# Reading the interface between a minibinder and HupF

The starting design was a 72-residue minibinder that laid two helices against the hydrogenase assembly protein HupF from Ktedonobacterales. All structures and binding effects described here were computed, not measured.

Target sequence: MSKQQCHRNDEHCITCSDEAWPGRILTIDSEAGLAIVQAEQADEEAEVDITLLDQIEPGTQVLVHGGVAISTLEDVLE

Starting binder: SEIEEIIREMKRILKRFILEKLKEAESPEEFRRLRAMTIKILDKFKRIRDDLKENGPGVYREEWDELKEIMR

On binder helix 1, K11, L14 and K15 gathered around target L52, with K11 also forming a salt bridge to target D54. Helix 2 stretched from F31, against target D18, to K46, paired with target D49. Each round mutated the best design so far, called the parent.

## The surface around target H65 and I70

Round 1 combined R8Q, K15R and R35N. R8 had grazed target D54, K15 had rested on target L52 and I70, and R35 on target G66. Predicted binding worsened, and the parent stayed. The variant could not be placed reliably, leaving the cause unclear.

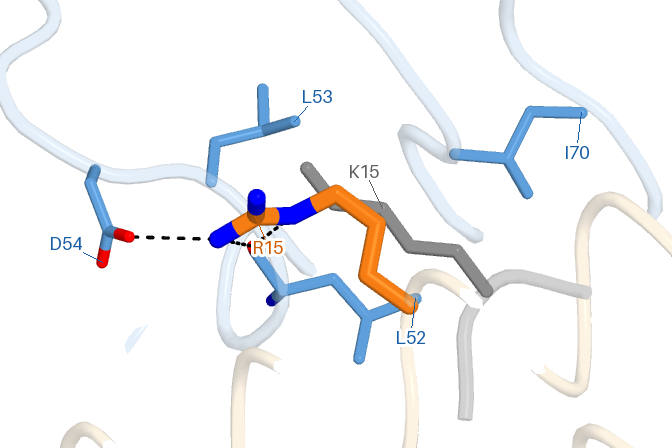
K15R near target L52, D54 and I70, with the old side chain gray, the new one orange and target residues blue. Each close-up shows one of several predicted models, with close polar atoms joined by dashes; the text follows the consensus of the predictions, so the two can differ.

Round 2 made L19V and L22F in helix 1, where L19 had brushed target H65 and L22 had packed against it. The variant was predicted to bind better and became the parent. V19 met target H65 and I70, while F22 covered target H65 and G66. Broader packing probably helped, though neither mutation was tested alone.

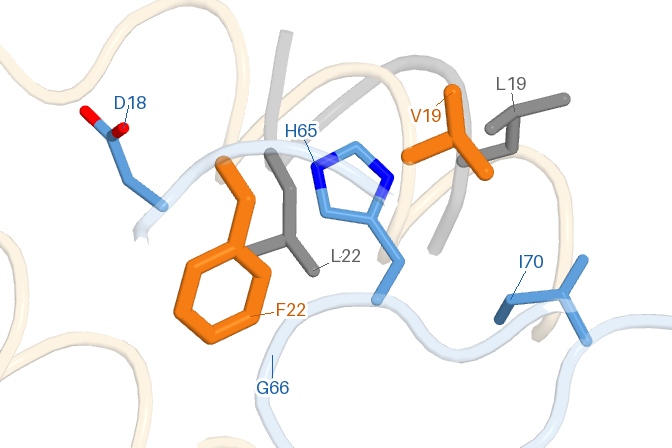
L22F and L19V near target H65, G66 and I70.

## Target L52 and its acidic neighbors

Round 3 introduced K11R, I18K and K46G. The lysines had formed salt bridges to target D54 and D49, and I18 had touched target V68. Computed affinity came out far behind the parent's, with no dependable pose. Removing a salt bridge, placing charge against valine and putting flexible glycine in a helix could each have contributed.

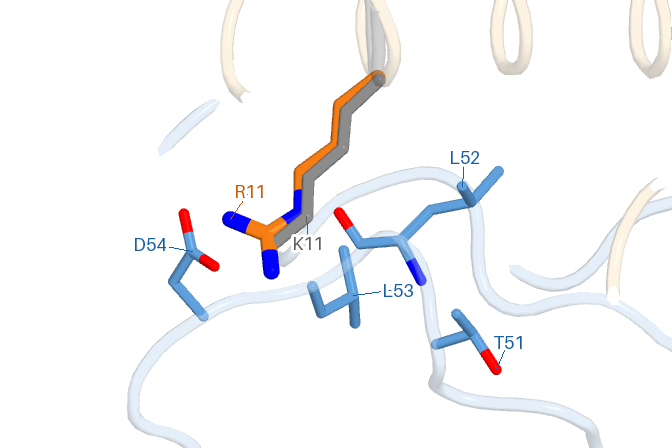
K11R laid onto the parent's pose, near target T51, L52 and D54.

Round 4 brought I6Q, K15R and F31L. I6 had lacked steady contacts, K15 had touched target L52 and I70, and F31 target S17, D18 and G66. This was a better predicted binder and was carried forward. In a shifted pose, L31 met target D18 and E19, and Q6 stayed free. R15 kept lysine's packing, adding a salt bridge to target D54 and a hydrogen bond to the target L52 backbone. Arginine's broad charged tip plausibly helped in this setting, although K15R had also been part of round 1's loss.

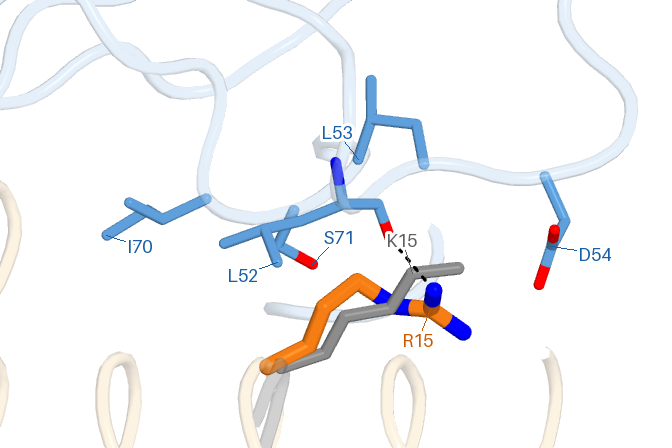
K15R near target L52, D54 and I70, with the old binder laid onto the new pose.

Round 5 tried L34Y and L42I in helix 2. L34 had skimmed target H65, and L42 had sat against target D49, T51, L52 and V68. The prediction was essentially unchanged binding, so the parent remained. Y34 stayed marginal and I42 kept all but the target D49 contact, suggesting that a similarly sized side chain fitted at 42.

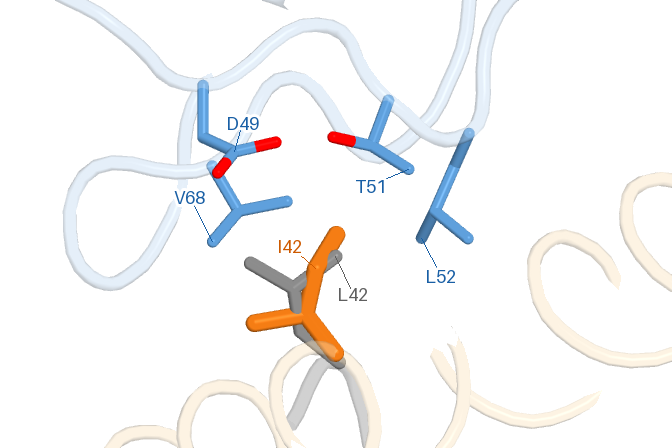
L42I among target D49, T51, L52 and V68.

## The rim and center of the interface

Round 6 made K23M, I39S and R49L, at positions lightly touching target V76, G66 and T51, respectively. The modelled interaction was much weaker than the parent's. M23 and L49 only grazed the target, and S39 had no steady contact. The pose shifted and binder R15 lost its salt bridge, so the damage may have been indirect.

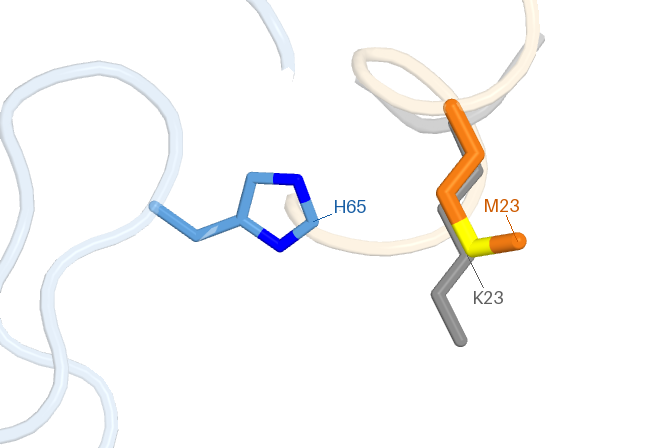
K23M near target H65, with the old binder laid onto the new pose.

Round 7 combined R15E, F22W and L42W. R15 had paired with target D54, F22 had lain on target A20, and L42 beside target L52 and V68. Predicted binding worsened sharply, and no reliable placement emerged. Repulsion between acids and crowding by tryptophan were both plausible causes.

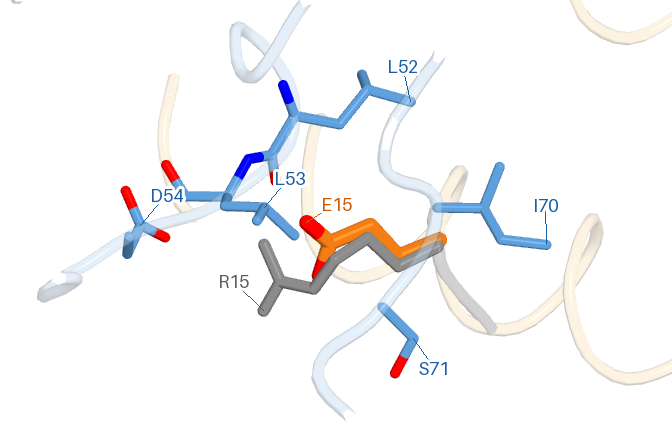
R15E laid onto the parent's pose, near target L52, D54 and I70.

Round 8 tested R35K alone. R35 had hydrogen-bonded to the target backbone at C16 and S17, paired with target D18 and touched target G66. The variant was expected to bind about equally well and was not adopted. K35 kept the salt bridge and packing without the backbone bonds, which therefore seemed dispensable in this parent.

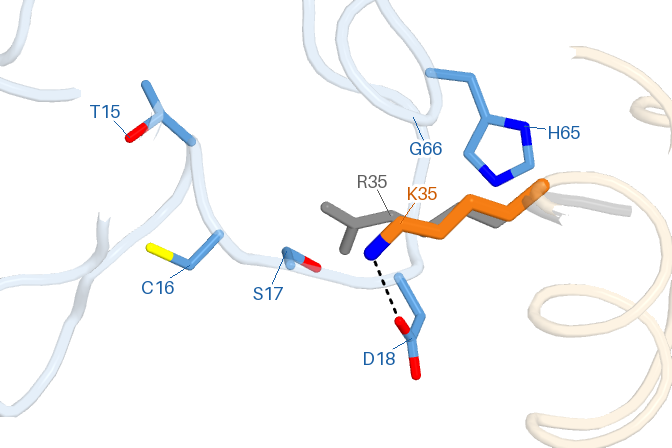
R35K near target C16, S17, D18 and G66.

Round 9 paired R8E with L14F, replacing residues that had rested on target D54 and L52, respectively. Computed affinity fell behind the parent's. F14 still touched target L52, but E8 put negative charge beside target D54, a likely penalty. Binder R32 also lost a salt bridge to target D18.

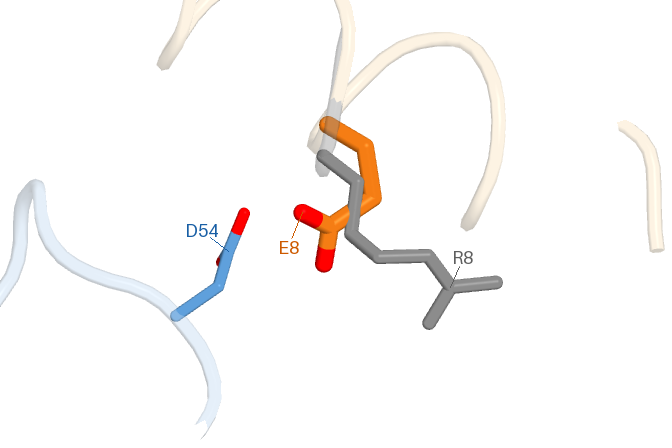
R8E beside target D54.

## The stretch from target D49 to D54

Round 10 introduced T38L and K46F. T38 had touched target V68, while K46 had paired with target D49 and leaned on target T51. The result was a far poorer predicted binder, without a trustworthy pose. Phenylalanine could not form lysine's salt bridge, but extra bulk at 38 might also have mattered.

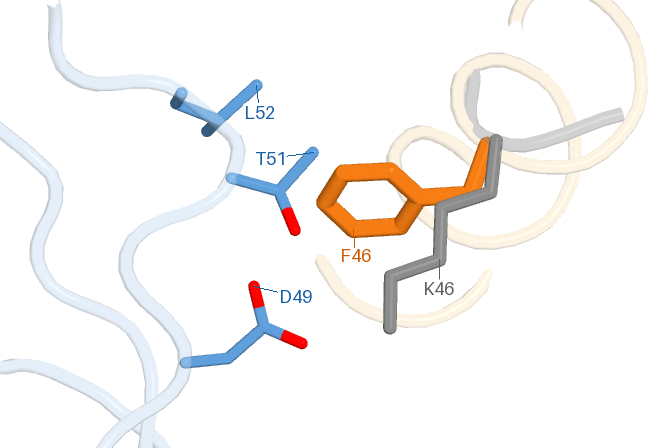
K46F laid onto the parent's pose, near target D49, T51 and L52.

Round 11 isolated L42F, at the leucine touching target D49, T51, L52 and V68. The prediction was greatly reduced binding. F42 retained those partners, but binder R8, T38 and K46 lost packing contacts. The ring was probably too bulky to let the rest of the binder settle.

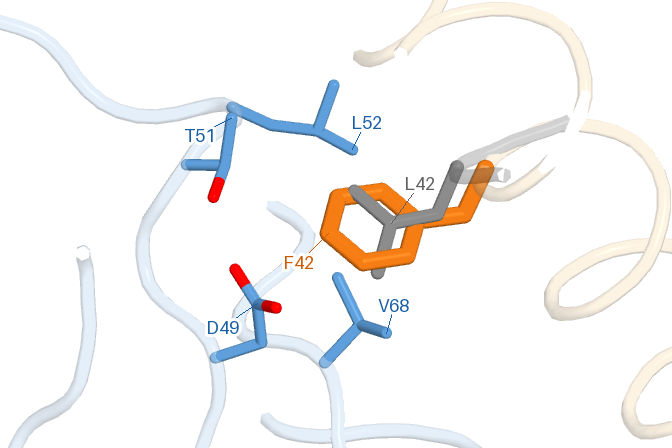
L42F among target D49, T51, L52 and V68.

Round 12 made L14I and L42N, replacing leucines that had both touched target L52. The modelled interaction was stronger, and this variant became the parent. I14 stayed on target L52, while N42 packed against target V68 and hydrogen-bonded to target D49. A compact amide may have suited this partly polar site, though L14I could have shared the credit.

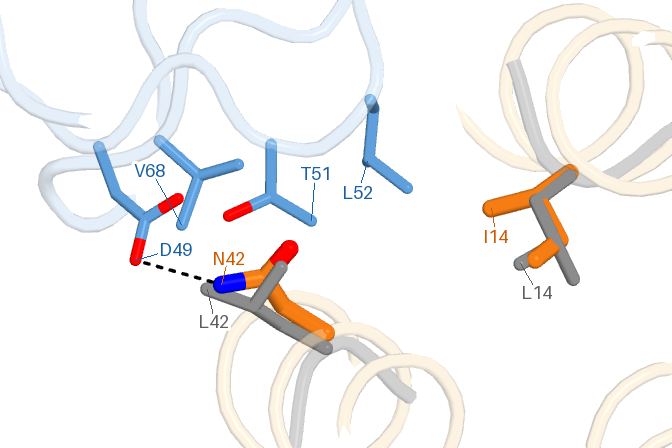
L42N and L14I near target D49, T51, L52 and V68.

Round 13 tried R15I and I39V. R15 had engaged target L52, D54 and I70, and I39 had rested on target G66. Predicted binding deteriorated greatly. V39 kept its contact, but I15 held only target L52, and binder V19 and K23 lost contacts too. Losing arginine's reach and charge was the likelier cause.

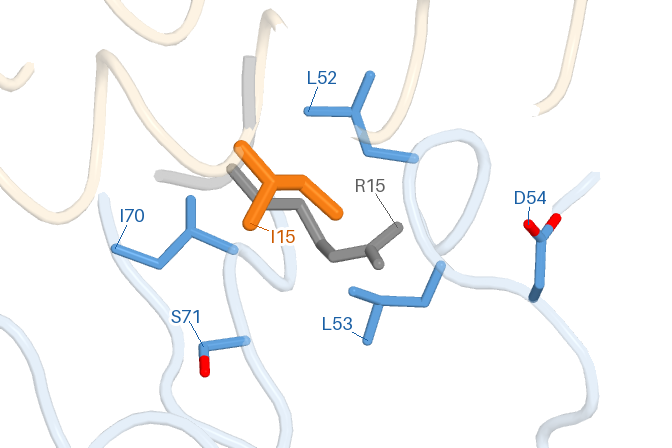
R15I near target L52, D54 and I70.

Round 14 combined R8K and N42S. R8 had packed against target D54, and N42 had engaged target D49 and V68. The variant was expected to bind less well than the parent. S42 preserved asparagine's contacts, whereas K8 only brushed target D54 and Q55. Looser contact at 8 may have mattered, but serine's effect was not separable.

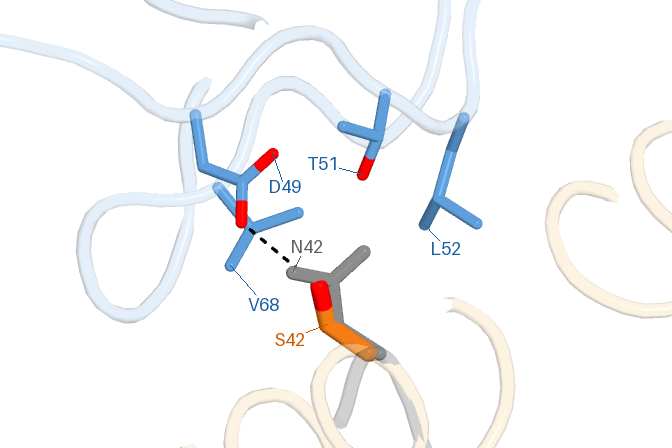
N42S among target D49, T51, L52 and V68.

## The target's D18 loop and V76

Round 15 tested L31I, where leucine had touched target D18 and E19. Computed affinity came out ahead, and the mutation was kept. I31 touched only target E19, and binder R35 lost its salt bridge to target D18. The contacts did not explain the gain.

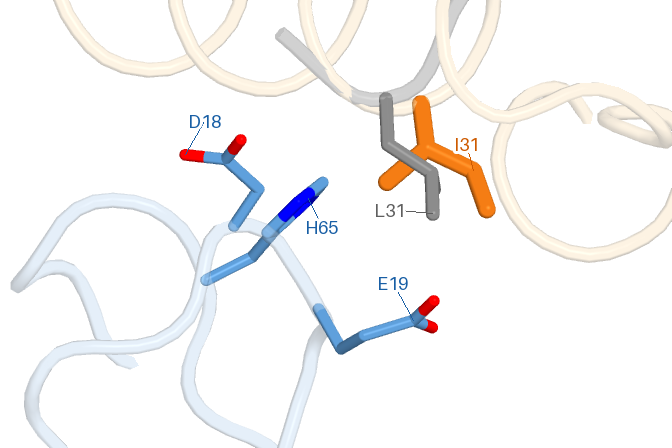
L31I near target D18, E19 and H65.

Round 16 revisited R35K, with arginine now packed against target D18, H65 and G66. This was a much worse predicted binder. K35 kept those partners and even added a salt bridge to target D18, although binder K23 lost its packing on target V76. The cause was unclear, but the contrast with round 8 suggested that tolerance depended on the parent.

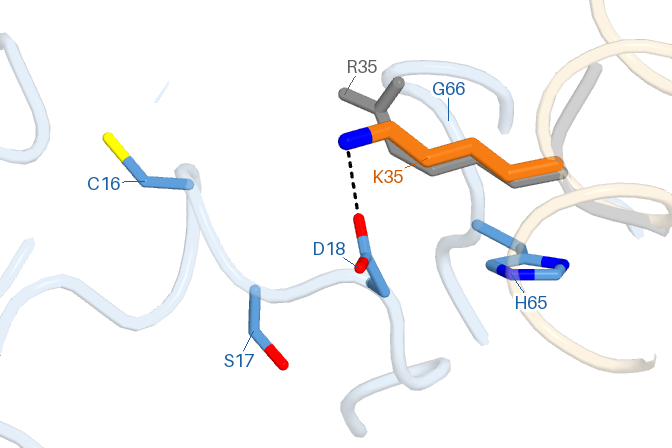
R35K near target D18, H65 and G66.

Round 17 made K23N, R32Y and I39A. K23 had packed against target V76 and hydrogen-bonded to its backbone, R32 had touched target D18, and I39 target G66. The prediction was sharply reduced binding. Y32 kept its contact, but N23 and A39 made no steady ones, probably because they were too short.

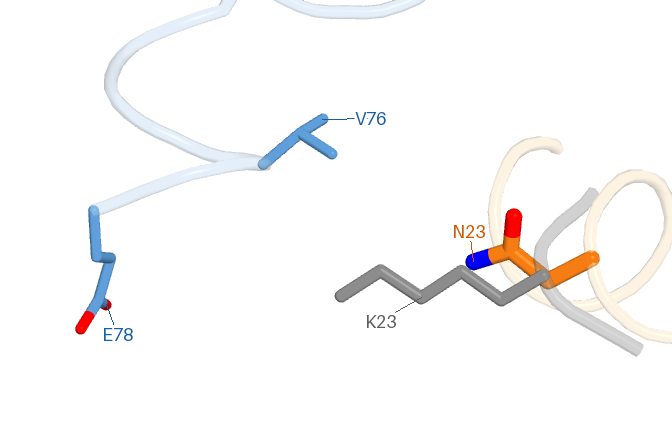
K23N near target V76 and E78.

## The whole interface

The best design came from round 15 and was predicted to bind far better than the start, with a confidently modelled interface. It carried I6Q, L14I, K15R, L19V, L22F, F31I and L42N.

Final binder: SEIEEQIREMKRIIRRFIVEKFKEAESPEEIRRLRAMTIKINDKFKRIRDDLKENGPGVYREEWDELKEIMR

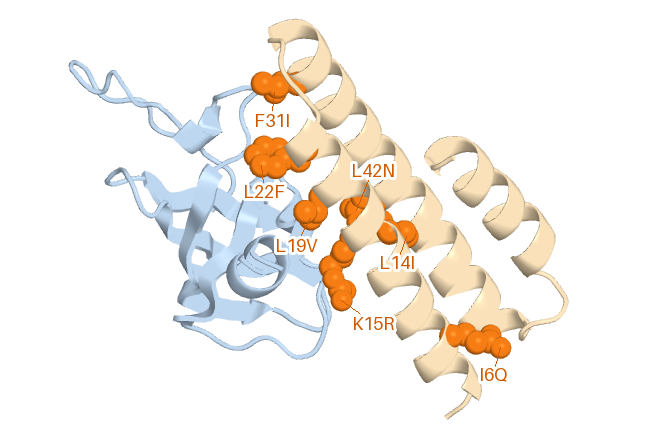
The final complex, with the target pale blue, the binder pale orange and side chains differing from the start as orange spheres.

The predictions favored nonpolar packing bordered by long, positive side chains. Binder K11 and R15 paired with target D54, and binder K46 with target D49. Arginine was preferred at binder 35 in the final setting, and variants replacing binder R8 or K23 all fared worse, though always alongside other mutations.

For packing, the favored binder placed I14 on target L52, V19 on target V76, F22 on target A20 and L63, I31 on target E19, and I39 on target G66. Binder position 42 suited a medium-sized side chain, with asparagine offering a hydrogen bond to target D49. The predictions argued against aromatic bulk at 42 and, less directly, against acids facing target D54, loss of positive charge at binder 15 or 46, and very small residues at binder 39.